# Mutating a minibinder against immunity protein 53

The target is immunity protein 53 of a polymorphic toxin system from Streptosporangiaceae.

Target sequence: MPVPPKQLKSLVEDEVDSHAYKHWPQLGEVTVRWRGSYGYLTGHWDDDEDDTGFPLARIEYLGSPEMWTFAIYQPSSDSYQESVLLNGRPVGTPNEALDCACTIHLAQTDDHTR

Starting binder sequence: RSALEFLKKDYPFAYRNLKKEVKEKGESSKSEVEAAAAFIRAFGFSEQADALLEAREELLAEFN

Computed backbone of the complex, before any changes:
């Protein structure tokens, strides 16, 4: 299984946080924790006094910067459920995975995807 | 009854966001919440989608 290079990890971290700032402003911050080919996206509230955050999604690197599978965090089972993107595709970018997870977890659609 | 408790327990971000949306927009929250529920339902989270719609009506009655 391919492991994302360090430079790609840093780029993804910056891109998802910037994307969340633009499209999901009710989230204070989005962070990523890496384990092998997996990245774990966690959302945080504005002014959150507790920095643990809430799990949103898991992404899996497939060997190309634009090719990730993803799973949405399910609180009721404390597990990740593999999913398709909002456009119906099973593979996409980390920002596309974030949009899907935020739609579910914030119960809010993004009217502007850029 | 249980719609608000379901959201508080399992989907706390959705619960907090819904309360804020209804408080700020009142009845104007309808189309956005219905669109979110439709996406959530399409992804297999039908119980959450149903709870979201029901909880919105409860909050509207409370705030308006």
């Amino acid at each position: 299984m391919p492991v994302p290079p360090k430079q790609l990890k840093s780029l993804v971290e910056d891109e998802v946080d910037s994307h969340a700032y633009k499209h999901w402003p009710q989230l204070g911050e989005v962070t990523v924790r890496w384990r092998g080919s997996y990245g774990y996206l966690t959302g945080h509230w504005d002014d959150d006094e507790d920095d643990t955050g809430f799990p949103l999604a898991r992404i899996e690197y497939l060997g190309s910067p634009e090719m990730w599978t993803f799973a949405i965090y399910q609180p009721s089972s404390d597990s990740y459920q593999e999913s398709v993107l909002l456009n119906g595709r099973p593979v996409g970018t980390p920002n596309e995975a974030l949009d899907c997870a935020c739609t579910i977890h914030l119960a809010q659609t993004d009217d502007h995807t850029r | 009854r249980s719609a608000l408790e379901f959201l508080k327990k399992d989907y706390p971000f959705a619960y907090r966001n819904l309360k804020k949306e209804v408080k700020e927009k009142g009845e104007s929250s309808k189309s956005e919440v219905e669109a979110a529920a439709a996406f959530i339902r399409a992804f297999g989270f039908s119980e959450q989608a149903d709870a979201l719609l029901e909880a919105r009506e409860e909050l509207l009655a409370e705030f308006n």

All structures and outcomes here are computed predictions rather than measurements, and real binding may differ.

## 1. Phenylalanine 39 to aspartate

Mutating the binder's phenylalanine 39 to aspartate brings a large predicted gain in complex formation over the starting design. Phe39, on helix 3, lies against target Leu86, Thr103 and Thr109, and the aspartate keeps only Leu86. Nearby, binder Phe43 gains a backbone hydrogen bond to target Ser83 and contact with Thr103. Binder Tyr11 trades target Pro75 for a hydrogen bond to Gln74, and binder Pro12 leaves target Phe54.

A smaller, charged residue may let the helix settle more favorably. This mutant becomes the best design so far.

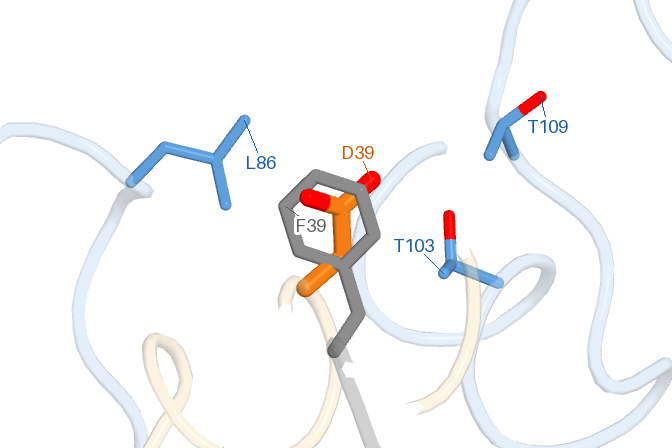
Binder phenylalanine 39 (gray) to aspartate (orange), with target Leu86, Thr103 and Thr109 in blue. Throughout, dashed lines are the polar contacts of just the one model drawn; some don't hold up in repeat predictions, and the text doesn't count them.

## 2. Phenylalanine 43 to leucine and glycine 44 to phenylalanine

After mutation of phenylalanine 43 to leucine and glycine 44 to phenylalanine, the binder is predicted to have far lower affinity than the best design so far. Binder Phe43, at the end of helix 3, nestles among target Leu85, Leu86, Cys100, Thr103 and Ile104, while the backbone of binder Gly44 hydrogen-bonds to target Gln81.

The mutant cannot be placed reliably. Leucine may underfill the hydrophobic patch, or the loop may need glycine's flexibility, but the two effects cannot be separated.

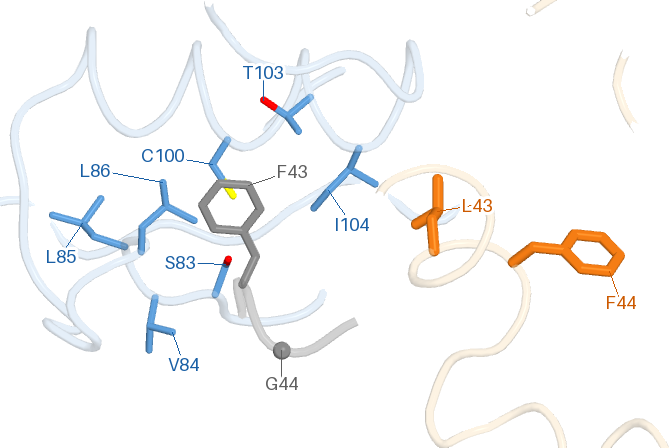
Phenylalanine 43 to leucine and glycine 44 to phenylalanine, laid onto the earlier pose beside target Leu86, Cys100 and Ile104.

## 3. Tyrosine 11 to histidine

Relative to the best design so far, tyrosine 11 to histidine greatly weakens the modelled association. From a binder loop, Tyr11 hydrogen-bonds to target Gln74 and rests on Ile104 and His105. With histidine, no dependable arrangement of the complex emerges. The shorter ring may be unable to bridge these polar and nonpolar partners.

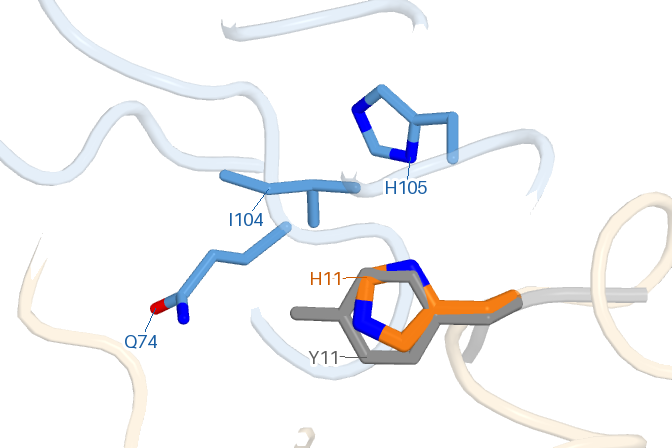
Tyrosine 11 to histidine, with target Gln74, Ile104 and His105.

## 4. Phenylalanine 45 to histidine

Once phenylalanine 45 is changed to histidine, binding is expected to fall well below that of the best design so far. Phe45 sits in the binder loop after helix 3, against target Ile72, Gln81, Ser83 and Ile104. The mutant's position on the target is uncertain, but a polar imidazole would plausibly suit those isoleucines less well than a phenyl ring does.

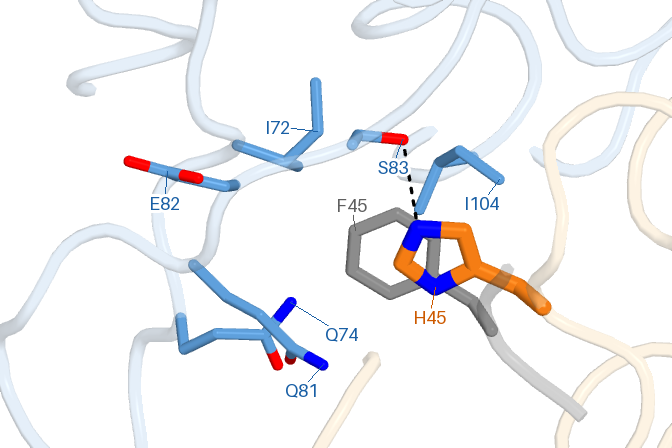
Phenylalanine 45 to histidine, with target Ile72, Gln81, Ser83 and Ile104.

## 5. Tyrosine 11 to methionine

The tyrosine 11 to methionine mutant looks, in the prediction, like a much worse binder than the best design so far. Where the tyrosine bonds to target Gln74 and leans on Ile104 and His105, methionine only grazes Ile104 and Ala107. Binder Asn17 also loses its hydrogen bond to the backbone of target Leu106. Together with the histidine result, this suggests that neither a ring nor hydrophobicity alone replaces tyrosine.

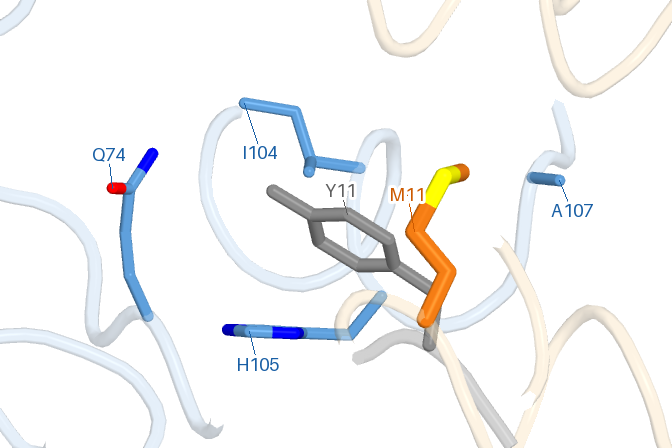
Tyrosine 11 to methionine, with target Gln74, Ile104, His105 and Ala107.

## 6. Isoleucine 40 to alanine

For isoleucine 40 to alanine, the computed consequence is a large loss in complex formation against the best design so far. Ile40, on binder helix 3, covers target Thr103 and Ile104. The mutant finds no convincing placement, probably because a lone methyl group leaves a gap between the binder and target helices.

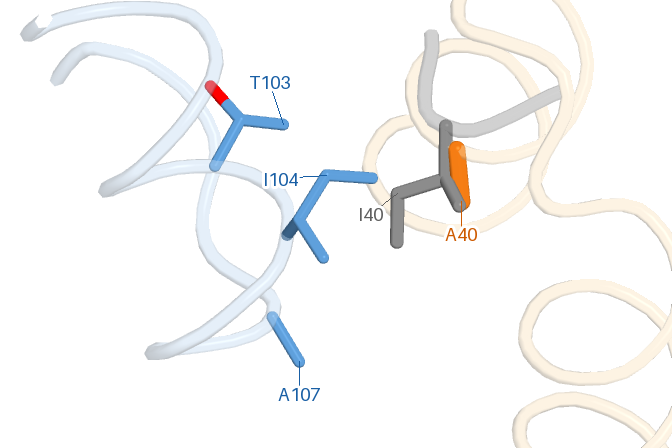
Isoleucine 40 to alanine, with target Thr103, Ile104 and Ala107.

## 7. Phenylalanine 43 to asparagine

After mutation of phenylalanine 43 to asparagine, predicted affinity drops far below that of the best design so far. The binder gives up the ring that lies among target Leu85, Leu86, Cys100 and Ile104, and its docking becomes uncertain. A short amide offers little nonpolar surface and is costly to strip of water, so it seems poorly matched to this patch.

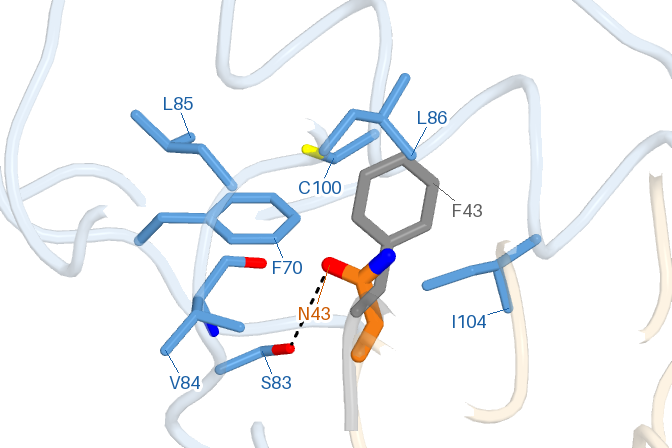
Phenylalanine 43 to asparagine, with target Leu85, Leu86, Cys100 and Ile104.

## 8. Aspartate 10 to isoleucine

Compared with the best design so far, aspartate 10 to isoleucine sharply weakens the predicted association. Asp10, in a binder loop, hydrogen-bonds to both the backbone and the side chain of target Ser76. An isoleucine side chain can do neither, which may be why the mutant has no well-defined position on the target.

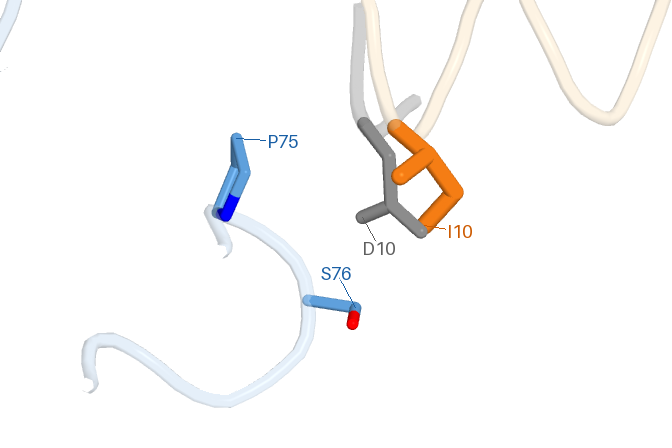
Aspartate 10 to isoleucine, with target Pro75 and Ser76.

## 9. Aspartate 39 to phenylalanine and isoleucine 40 to valine

With aspartate 39 changed to phenylalanine and isoleucine 40 to valine, binding is expected to decrease relative to the best design so far. The restored ring touches target Leu86, Thr103, Ile104 and Thr109, while the valine keeps Ile104 and exchanges Thr103 for Ala107. Binder Tyr11 returns to target Pro75, losing its bond to Gln74.

Broader contact at position 39 does not guarantee improvement. The result agrees with mutant 1, although the valine's share is unresolved.

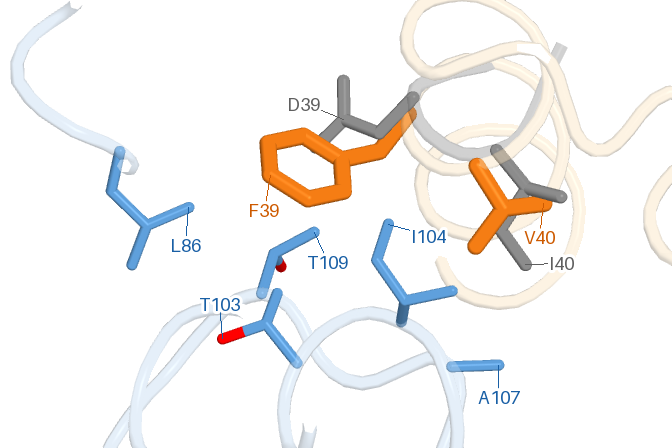
Aspartate 39 to phenylalanine and isoleucine 40 to valine, with the old binder laid onto the new pose near target Leu86, Thr103 and Ile104.

## 10. Alanine 14 to valine

The alanine 14 to valine mutant is modelled as a far poorer binder than the best design so far. Ala14, on binder helix 2, touches target Ala107 and makes a backbone-to-backbone hydrogen bond with His105. The mutant yields no trustworthy complex. Main chains this close probably leave little room for a branched side chain, and valine is also less comfortable in a helix.

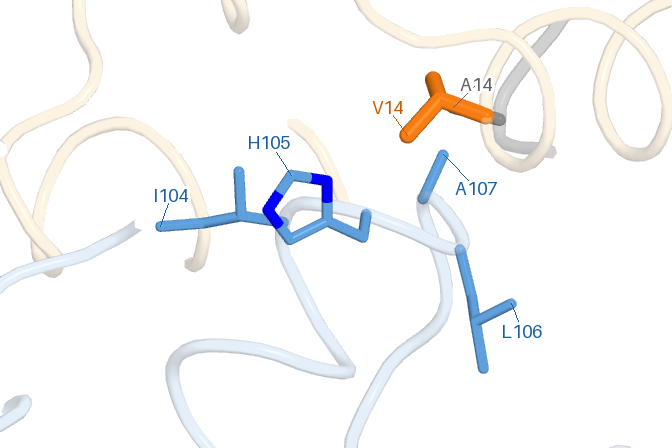
Alanine 14 to valine, laid onto the earlier pose beside target His105, Leu106 and Ala107.

## 11. Aspartate 10 to serine

Mutating aspartate 10 to serine carries a large predicted loss in complex formation against the best design so far. Serine could in principle hydrogen-bond to target Ser76 as aspartate does, yet the binder is no longer reliably placed. Since isoleucine also fares poorly, the site may need the carboxylate's reach or charge, beyond simple polarity.

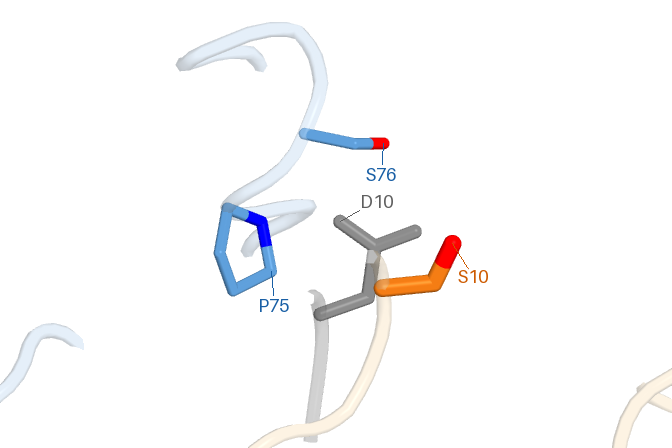
Aspartate 10 to serine, with target Pro75 and Ser76.

## 12. Glycine 44 to serine and glutamine 48 to serine

After mutation of glycine 44 to serine and glutamine 48 to serine, the binder is expected to show much less affinity than the best design so far. Binder Gly44 bonds through its backbone to target Gln81, whereas binder Gln48, on helix 4, has no consistent partner at this stage. The mutant's placement is unresolved. A disturbed loop at the glycine is plausible, but either mutation could be responsible.

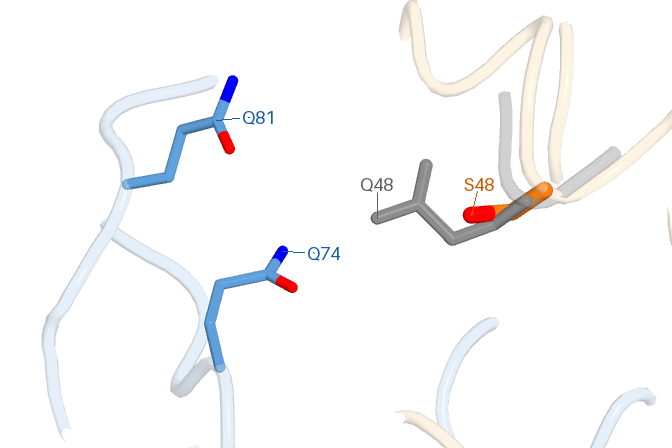
Glutamine 48 to serine, with target Gln74 and Gln81.

## 13. Phenylalanine 43 to tryptophan

Relative to the best design so far, phenylalanine 43 to tryptophan severely weakens the computed association. Tryptophan remains aromatic, yet the mutant has no credible fit to the surface around target Leu86, Cys100 and Thr103. With asparagine also disfavored, this patch appears to select for size and shape as well as hydrophobicity. The best design so far is still mutant 1.

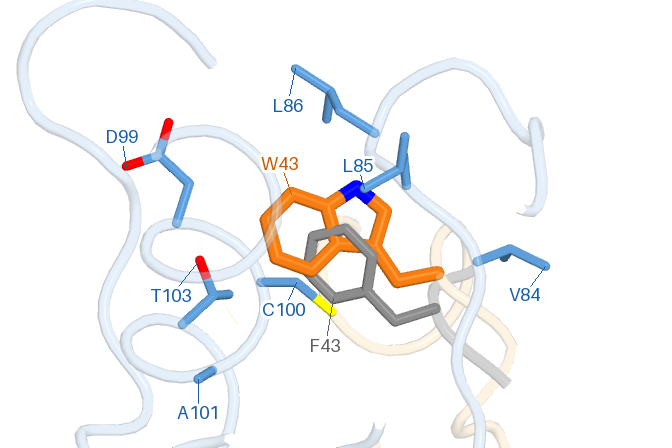
Phenylalanine 43 to tryptophan, with target Leu85, Leu86, Cys100 and Thr103.

## 14. Glutamine 48 to glutamate

Once glutamine 48 is changed to glutamate, binding is expected to rise far above that of the best design so far. The glutamine has no persistent contact, while the glutamate lies against target Ile104. Binder Tyr11 swaps its bond to target Gln74 for contact with Pro75, and binder Phe43 loses target Leu85.

These small shifts do not explain so large a gain. The two side chains are nearly the same size, so charge may matter. Glu48 is carried forward with Asp39.

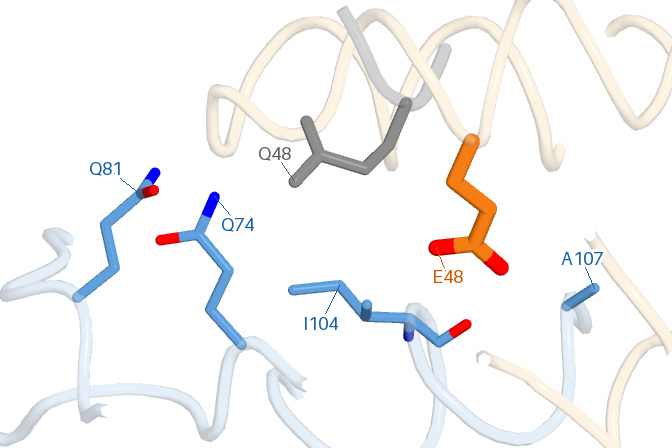
Glutamine 48 to glutamate, with target Gln74, Gln81, Ile104 and Ala107.

## 15. Phenylalanine 13 to leucine

The phenylalanine 13 to leucine mutant is predicted to bind about as well as the best design so far. Phe13, on binder helix 2, meets target Trp45 and Phe54, and leucine keeps both while adding Leu106. Elsewhere, hydrogen bonds to target Ser76 and Gln74 appear and one to Gln81 disappears. Hydrophobic bulk seems sufficient here without a ring, but with no clear gain the mutation is set aside.

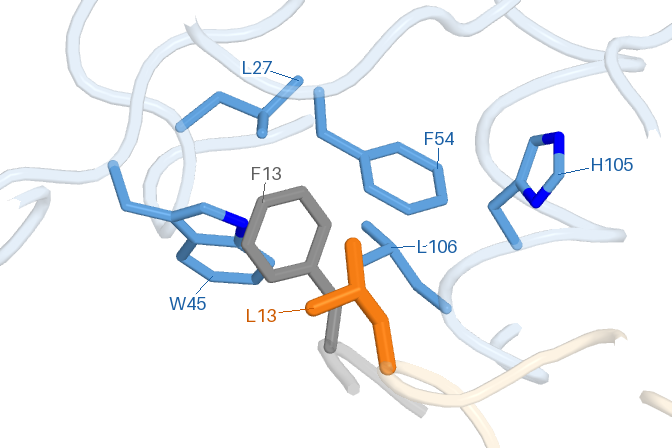
Phenylalanine 13 to leucine, with target Trp45, Phe54 and Leu106.

## 16. Phenylalanine 45 to methionine

For phenylalanine 45 to methionine, the predicted consequence is a large loss in complex formation against the best design so far. The ring now spans target Ile72, Gln74, Gln81 and Ile104, of which methionine retains only Ile104. Binder Gly44 loses its bond to target Gln81, and binder Tyr11 leaves target Pro75 and His105. Taken with the histidine result, this argues for a broad, nonpolar ring.

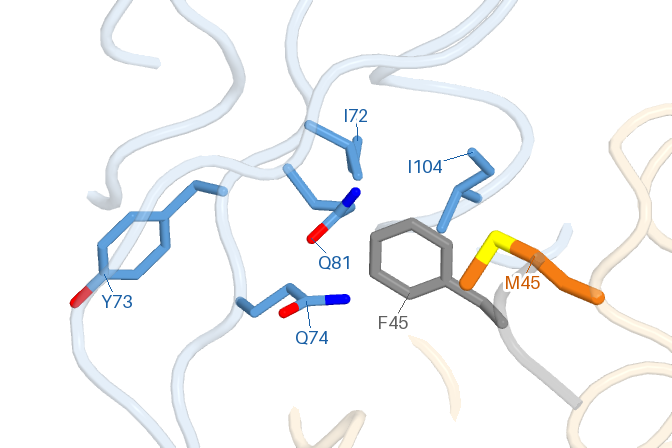
Phenylalanine 45 to methionine, with target Ile72, Gln74, Gln81 and Ile104.

## 17. Phenylalanine 13 to leucine and serine 29 to alanine

After mutation of phenylalanine 13 to leucine and serine 29 to alanine, the binder gains predicted affinity over the best design so far. Leucine again adds target Leu106 to Trp45 and Phe54, while position 29, on binder helix 3, has no lasting target contact before or after. Binder Glu48 trades target Ile104 for a hydrogen bond to Gln74, binder Phe43 regains target Leu85, and binder Arg16 loses a salt bridge with target Asp47.

Leucine alone is neutral, so alanine seems to tip the balance, perhaps by stabilizing its helix, though it may need the leucine to do so. Both mutations are carried forward.

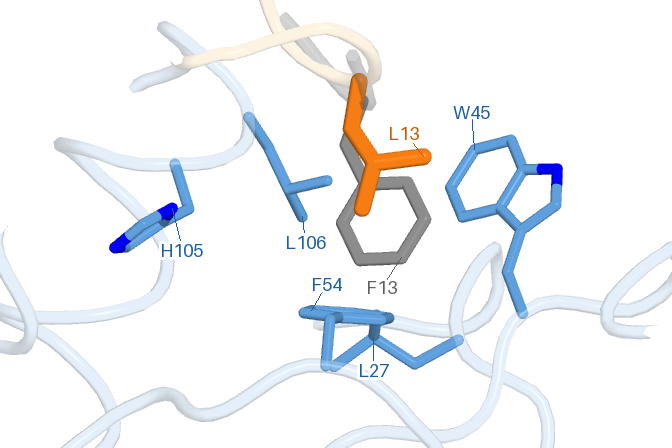
Phenylalanine 13 to leucine, with target Leu27, Trp45, Phe54 and Leu106.

## 18. Aspartate 39 to valine

Compared with the best design so far, aspartate 39 to valine greatly weakens the modelled association. At this stage binder Asp39 touches target Leu86 and forms a salt bridge with Arg114. Valine loses both and reaches only Thr109, while contacts around binder residues 10 to 12 rearrange. Both hydrophobic residues tried here trail aspartate, which suggests that the negative charge is useful.

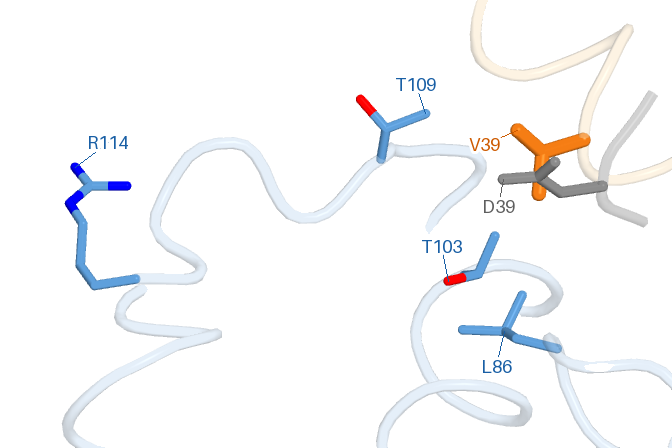
Aspartate 39 to valine, with target Leu86, Thr109 and Arg114.

## 19. Asparagine 17 to isoleucine and glutamate 21 to arginine

With asparagine 17 changed to isoleucine and glutamate 21 to arginine, binding is expected to fall far below that of the best design so far. On binder helix 2, Glu21 has no regular partner, but Asn17 hydrogen-bonds to target Gln26 and the backbone of Leu106. The mutant cannot be docked with confidence. Losing the amide is a likely cause, though the charge reversal may contribute.

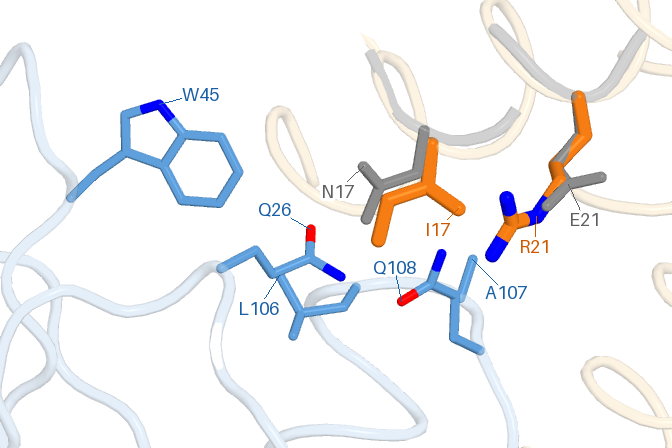
Asparagine 17 to isoleucine and glutamate 21 to arginine, laid onto the earlier pose beside target Gln26, Trp45 and Leu106.

## The final design and what the target wants

The best design overall is mutant 17, which is predicted to bind far better than the start, with a confidently modelled interface. It combines phenylalanine 13 to leucine, serine 29 to alanine, phenylalanine 39 to aspartate and glutamine 48 to glutamate.

Final binder sequence: RSALEFLKKDYPLAYRNLKKEVKEKGESAKSEVEAAAADIRAFGFSEEADALLEAREELLAEFN

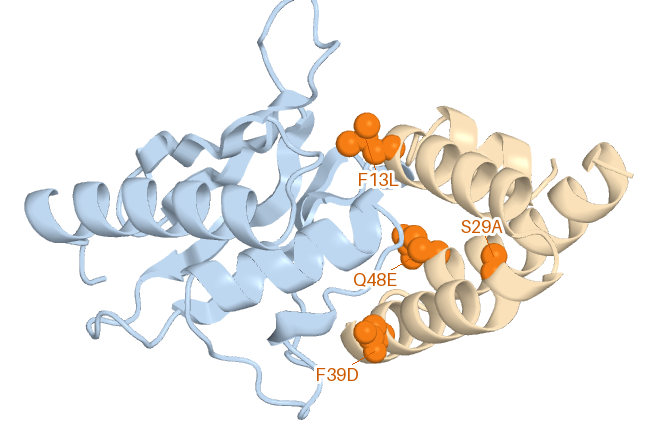
The whole final complex, with the target pale blue, the binder pale orange and the side chains that differ from the start as orange spheres.

The predictions favor a closely fitted hydrophobic core, with binder Ile40, Phe43 and Phe45 gathered around target Ile104. At the separate patch formed by target Trp45 and Phe54, binder position 13 accepts either leucine or phenylalanine.

Around that core, they favor binder Asp10 beside target Ser76, and binder Tyr11 against target Pro75 and His105. Binder Ala14 seems to need to stay small for its backbone hydrogen bond. The largest predicted gains come from acidic residues at binder positions 39 and 48, which end up paired with target Arg114 and Gln74, respectively. The binder's Gly44, Asn17 and Ala29 also look worth keeping, although that evidence comes from double mutants.

The predictions argue against shrinking the core side chains or making them polar, enlarging binder positions 14 or 43, replacing the binder's Asp10 or Tyr11, and putting a hydrophobic residue at its position 39.